Q: A phenylalanine on a loop, right beside a methionine, marks this site on the TfoX N-terminal domain-containing protein from Actinomycetes. The binder is a 91-residue helical minibinder.

Target: MPADTAGPPSDQPPATTGAVTRPRAEPPADPARRLLDRVGRAFPHERLREVRMFGVTAVMADDVMVVAVHRDGSLLVRVDPAEDAALLERPHAHRAEMGAGRSMGEGWIRVGPSAVETDQGLGGWLQPVVRFLASTGA

Starting design: SEMERLIREIQELFREFDGYLRLLKRELEKITDPEKKREARSKITEIDNFVIHSIYAVPELPKLPHSEIRKDIRRMERILQEAKDLLREIS

Predicted structure:
Amino acid sequence: MPADTAGPPSDQPPATTGAVTRPRAEPPADPARRLLDRVGRAFPHERLREVRMFGVTAVMADDVMVVAVHRDGSLLVRVDPAEDAALLERPHAHRAEMGAGRSMGEGWIRVGPSAVETDQGLGGWLQPVVRFLASTGA
Amino acid sequence: SEMERLIREIQELFREFDGYLRLLKRELEKITDPEKKREARSKITEIDNFVIHSIYAVPELPKLPHSEIRKDIRRMERILQEAKDLLREIS
Repeated sequence: MPADTAGPPSDQPPATTGAVTRPRAEPPADPARRLLDRVGRAFPHERLREVRMFGVTAVMADDVMVVAVHRDGSLLVRVDPAEDAALLERPHAHRAEMGAGRSMGEGWIRVGPSAVETDQGLGGWLQPVVRFLASTGA
Repeated sequence: SEMERLIREIQELFREFDGYLRLLKRELEKITDPEKKREARSKITEIDNFVIHSIYAVPELPKLPHSEIRKDIRRMERILQEAKDLLREIS
């Protein structure tokens, strides 16, 4: 087991978010770790946490999964299903597929790493996620 | 193979999660205390999102060391036990 402890809830974030034990691995070797740090700085929500499963790290806003980051640096975003078709027209946007031949359905888009390489690109993809999250609370 | 066995274990866990989540959602609707209902809904939602995340990650399994997969299977088992305990609590 990683250094996580078992507890309720049982999602034990690996000791990852905000850890500052590392003065400098420059740059971080892991594209996913770099993207997760950038998401944490850019996403306007006070209670973000990371949950890692099978090499994919989800970011939770409270109890809601809003994005996930793959090892290759690609980003899964959760968006309002009404915006789904328009957002899929953007460069590097793809329908997200679940394992075992299941579709995640409308509102889940996988974005290639090049589209979120810049902070401007990342912000452009996080804005629809913020709208989605606001709609779940409204 | 070992990968095939691990995948079958994961698929069985998903079937169990599906069963418990259906029961949890049914019991949630019976709760009348607003504070208890909100707390239970939050826990059920968290489990539901964990399962969605885990299913989404299945295509990555062939890229992972078996030891990492086994650690994540143990986490699935712990969360499944939490679902069972929650069902007992709110039933």

How do they meet?

A: Binder helices 2 and 3 supply most contacts, and all three helices reach target F54. Every structure and outcome here is a computational prediction, not a measurement.

Q: Taking the start as the working design, what does D72K do?

A: Binder D72 lies against target M53 and F54 and hydrogen-bonds to the F54 backbone. The mutation is predicted to weaken binding greatly. No reliable pose emerges, perhaps because lysine is longer and cannot accept that hydrogen bond.

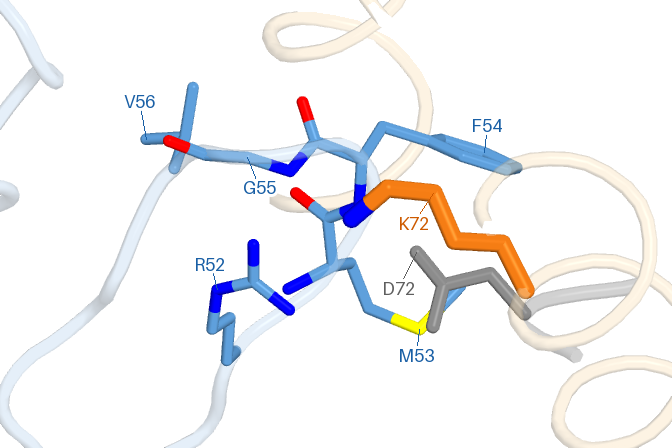
D72K overlaid on the earlier pose near target M53 and F54, with the old side chain gray, the new one orange and target residues blue. Throughout, dashed lines are the polar contacts of just the one model drawn; a bond that most other predictions lack is treated as absent in the text.

Q: What about L64Y/E68R?

A: Binder loop residue L64 touches target F54 and R71, while E68 on helix 3 forms a salt bridge with target R52. Predicted binding weakens sharply, leaving the placement uncertain. Charge repulsion or tyrosine's bulk could be responsible.

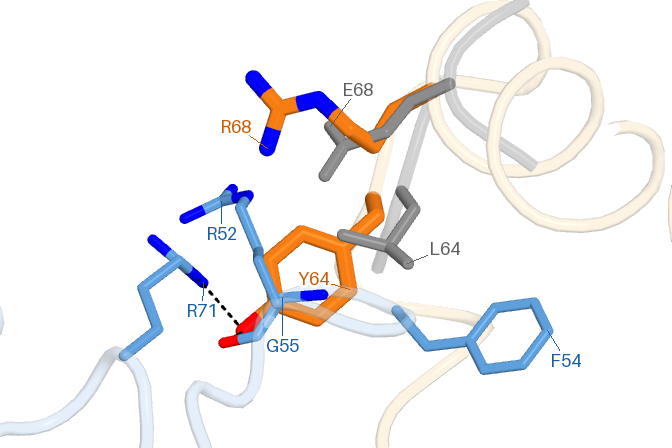
L64Y/E68R near target R52, F54 and R71.

Q: And E68L?

A: This replaces the same partner of target R52 and is predicted to weaken binding. Leucine finds no lasting contact, which suggests the salt bridge is useful.

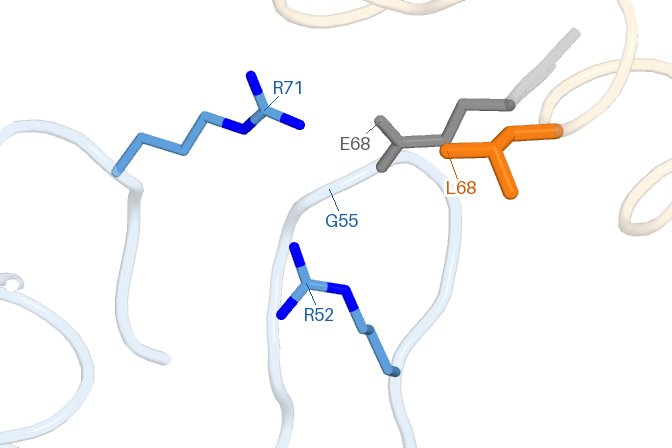
E68L near target R52 and R71.

Q: How does S54I fare?

A: Binder S54, on helix 2, only grazes target M53 and F54. Predicted binding is essentially unchanged, so serine stays. Isoleucine does rest against target F54, but an added hydrophobic contact need not bring a gain.

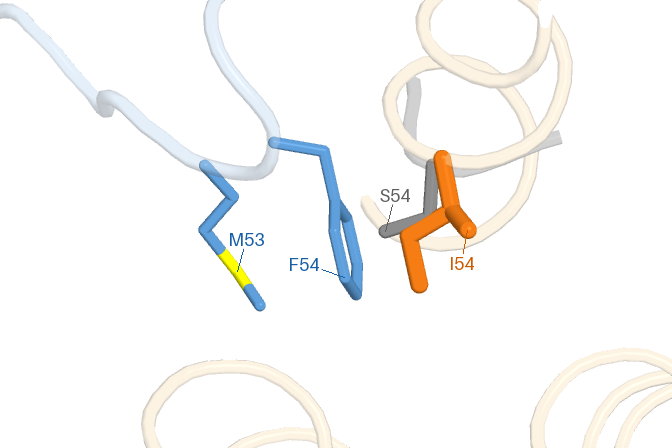
S54I beside target M53 and F54.

Q: What happens with K63R?

A: Binder K63, on helix 2, brushes target R71. The swap is predicted to weaken binding. Arginine holds no steady contact, and elsewhere binder E46 loses its salt bridge to target R49 while binder E68 gains one to target R71. These shifts do not clearly explain the loss.

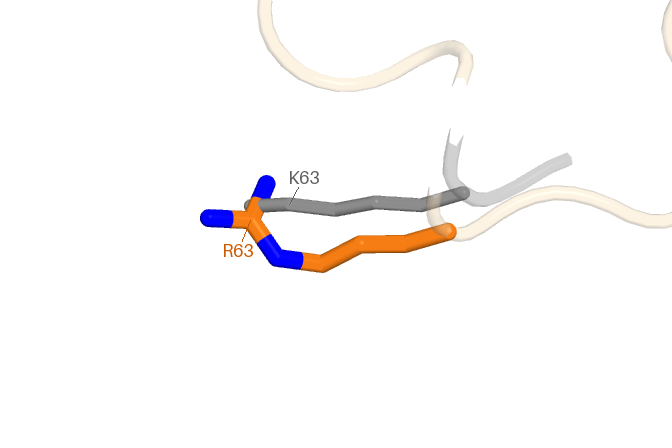
K63R, with no target residue close enough to draw.

Q: And D72A/I73M?

A: On helix 3, D72 bonds to the backbone of target F54, a residue that binder I73 scarcely reaches. The pair is predicted to weaken binding severely and yields no dependable pose. Loss of the aspartate's bond would fit D72K too, though I73M may contribute.

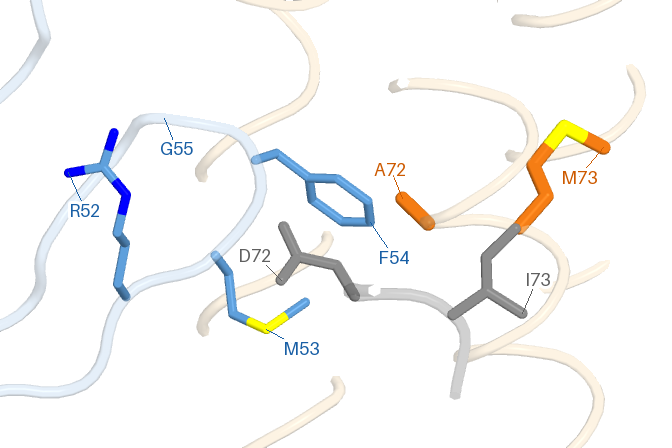
D72A/I73M near target M53 and F54.

Q: What does I10R/R74Y do?

A: Binder I10 reaches target F54 from helix 1, while R74 on helix 3 has no regular partner. Modelled binding is much weaker, with no settled arrangement. A charge beside the phenyl ring is a plausible cause, but neither mutation is isolated.

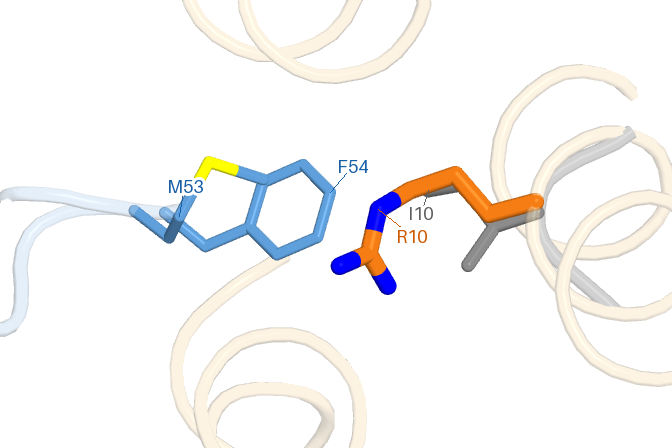
I10R overlaid on the earlier pose near target M53 and F54.

Q: How about S42N/L61V?

A: Both sit on helix 2, where S42 skims target D63 and L61 contacts target F54. Together they are predicted to strengthen binding greatly, and this variant becomes the working design. The new residues keep the same partners, so the contacts leave the gain unexplained. The smaller valine may fit the ring better, but the credit belongs to the pair.

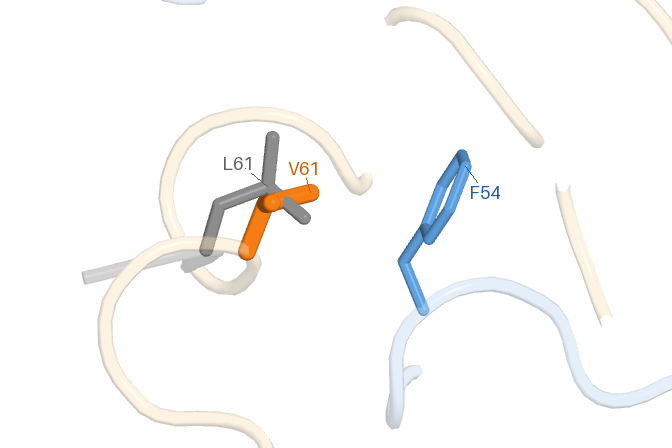
L61V beside target F54.

Q: What does I10P do to that design?

A: Binder I10 rests on target F54, and replacing it is predicted to weaken binding. Proline still touches the ring, but binder N49 loses its bond to the target M65 backbone. Lacking an amide hydrogen, proline may distort helix 1 and shift the fit.

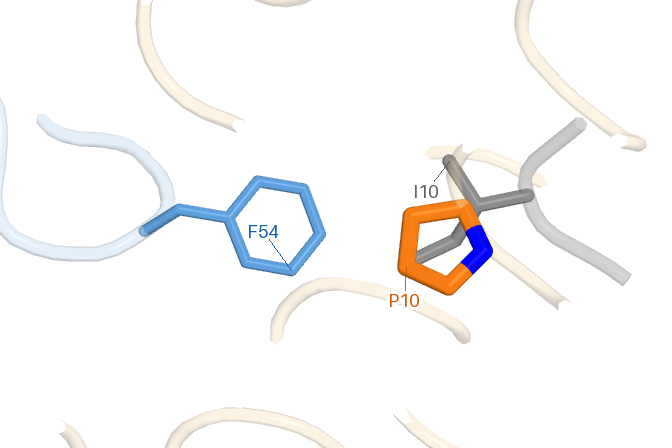
I10P beside target F54.

Q: And R75K?

A: Binder R75, on helix 3, touches target M53 and hydrogen-bonds to the target R52 backbone. Predicted binding strengthens markedly, so the working design takes this mutation. Lysine stays against M53, while binder T45 and E46 gain contact with target D63, and binder N49 with target V64. The slimmer side chain may let helix 2 settle closer.

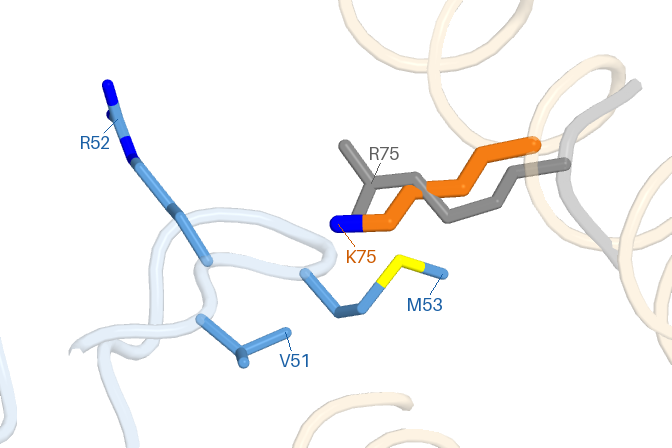
R75K near target V51, R52 and M53.

Q: What comes of N42Y/H53M?

A: Binder N42 grazes target D63. H53, on helix 2, nestles among target V51, R52, M53, V56, A58 and M65 and bonds to the V56 backbone. This variant is predicted to weaken binding. Tyrosine meets D63 and methionine keeps much of the packing, but the backbone bond disappears. That loss may matter, although the tyrosine could also be responsible.

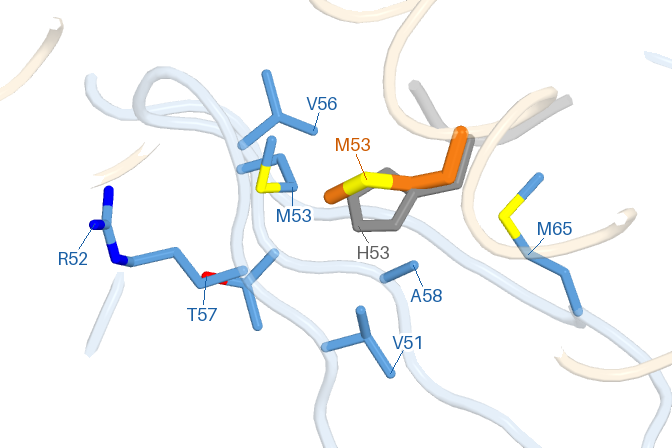
H53M among target M53, V56, A58 and M65.

Q: And E46K/A57W?

A: On helix 2, E46 pairs with target R49 and lies near the like-charged target D63, while A57 touches target F54 and V56. Predicted binding weakens drastically, and no trustworthy pose remains. Lysine may repel R49, and tryptophan may overfill alanine's space.

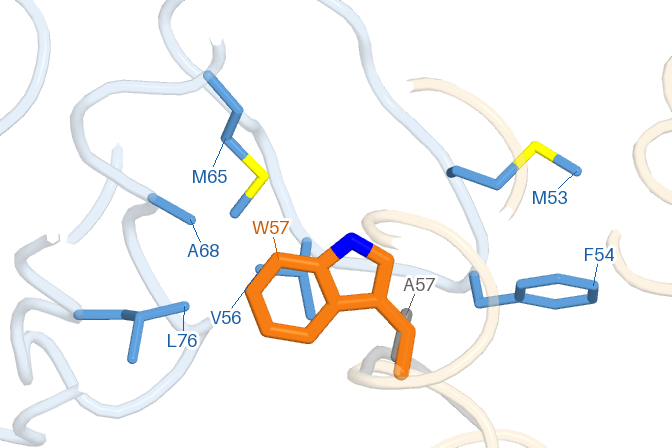
A57W near target M53, F54 and V56.

Q: What about E46F?

A: Binder E46 again starts between target R49 and D63. Phenylalanine is predicted to strengthen binding and joins the working design. It lies against target R49, V51 and D63, and binder F50 and H53 gain a contact and a backbone hydrogen bond, respectively, with V51. Nonpolar packing and relief from acid-to-acid repulsion probably outweigh the lost salt bridge.

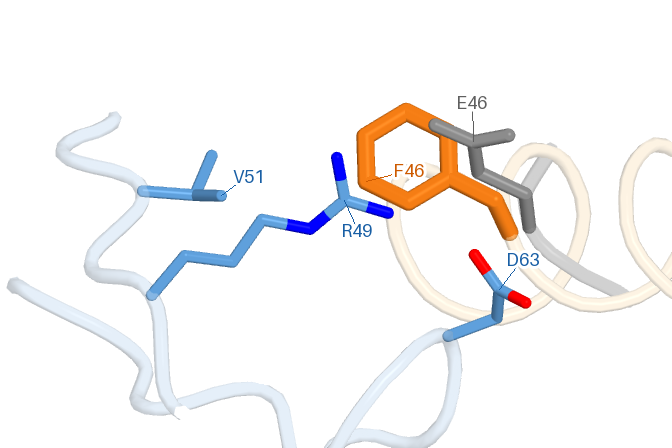
E46F beside target R49, V51 and D63.

Q: How does K75E fare?

A: In the working design, binder K75 touches target M53 and bonds to the target R52 backbone. Reversing the charge leaves predicted binding about level, and lysine stays. Glutamate still meets M53, suggesting that fit matters more here than charge.

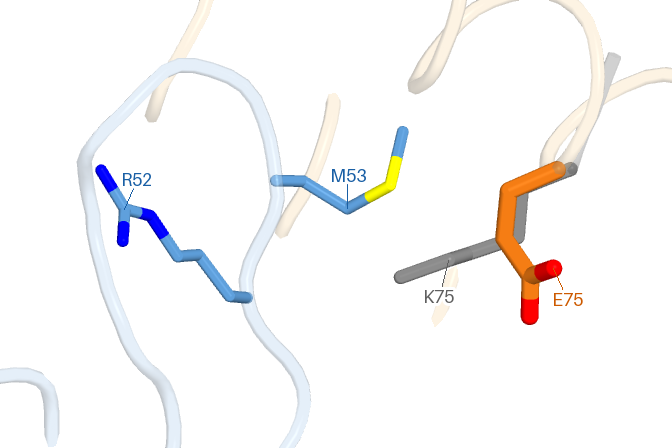
K75E near target R52 and M53.

Q: And P59Y?

A: Binder P59, on helix 2, lies against target loop residues M98 and G99. Little change in binding is predicted, so proline remains. Tyrosine touches the same residues, apparently gaining nothing from its larger ring.

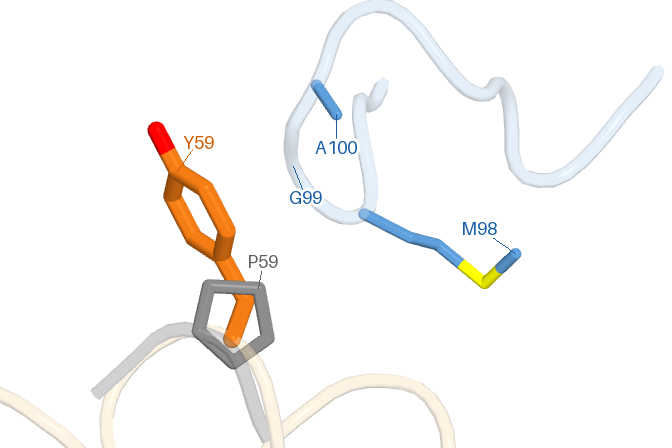
P59Y near target M98, G99 and A100.

Q: What does N42S/H53F do?

A: Binder N42 lightly touches target D63, and binder H53 now bonds to the backbones of target V51 and V56. Predicted binding holds roughly steady, and the variant is set aside. Serine hydrogen-bonds to D63, while phenylalanine loses histidine's bonds, keeps its packing and adds target A68. An aromatic ring may suit this spot better than methionine, though the differing mutations at binder position 42 cloud the comparison.

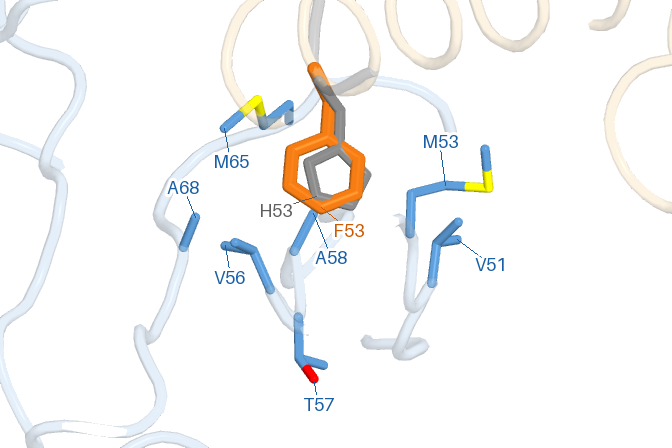
H53F among target V51, M53, V56, M65 and A68.

Q: How about P59T/E60V?

A: Binder P59 contacts target M98 and G99, and its neighbor E60 forms a salt bridge with target R71. Binding is predicted to stay much the same, so neither mutation is kept. Threonine hardly reaches the loop, and valine meets target H70 as binder Y56 loses hold of it. The gains and losses may cancel.

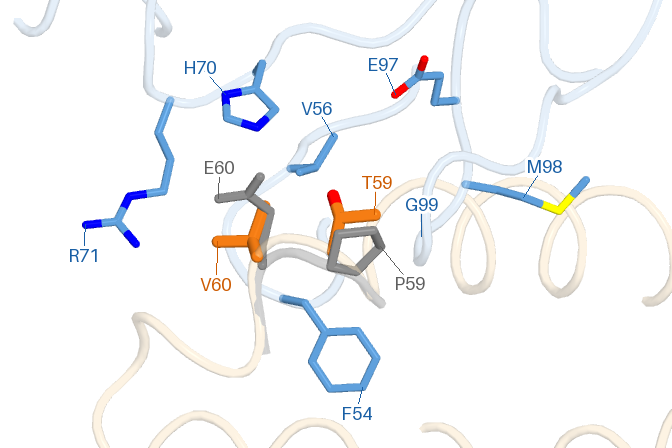
P59T/E60V near target H70, R71, M98 and G99.

Q: And Y56D?

A: Binder Y56, on helix 2, touches target V56, H70, L76 and M104 and hydrogen-bonds to H70. Predicted binding is about equal, and tyrosine stays. Aspartate also bonds to H70 and touches L76 and M104, which may be why the ring seems dispensable.

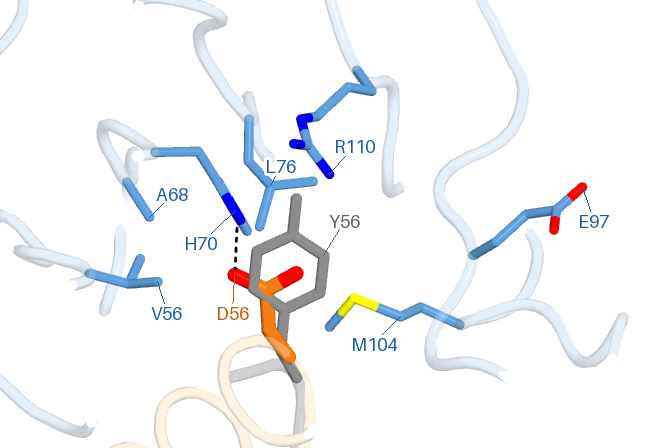
Y56D near target H70, L76 and M104.

Q: Which design comes out best overall?

A: The one carrying S42N/E46F/L61V/R75K, which is predicted to bind far more strongly than the start and has a confidently modelled interface.

Its sequence: SEMERLIREIQELFREFDGYLRLLKRELEKITDPEKKREARNKITFIDNFVIHSIYAVPEVPKLPHSEIRKDIRKMERILQEAKDLLREIS

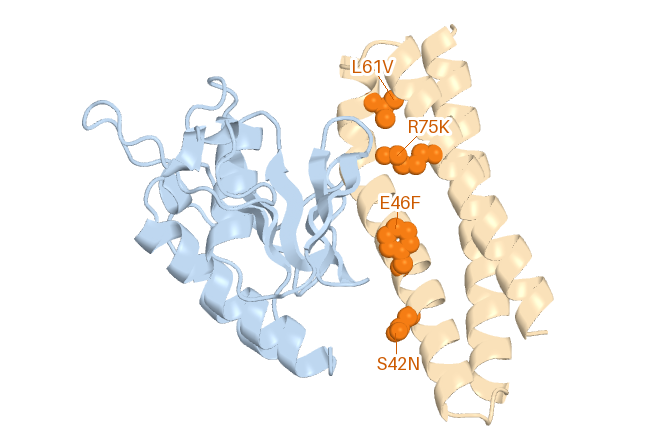
The whole final complex, with the target pale blue, the binder pale orange and side chains that differ from the start as orange spheres.

Q: What does this target want from a binder?

A: The predictions favor a nonpolar cradle around target M53 and F54, formed by binder I10, F50, A57, V61, L64 and M76. Beside it, they favor aspartate at binder position 72 to bond to the loop's backbone and glutamate at 68 to pair with target R52. Lysine is preferred to arginine at binder position 75, with glutamate comparable, while valine at 61 is supported only together with asparagine at 42.

Along the target's strands, they favor phenylalanine at binder position 46 and probably a ring at 53. Binder N49 bonds to target M65 and R78, and binder I52 touches target W108, though no variant tests either. Binder positions 54, 56, 59 and 60 tolerate the substitutions tried.

In the binder, the predictions argue against lysine at 72, leucine at 68, proline at 10 and arginine at 63. Positive charge at 10, 46 or 68 and large aromatics at 57 or 64 also look risky, although that evidence comes only from paired mutations.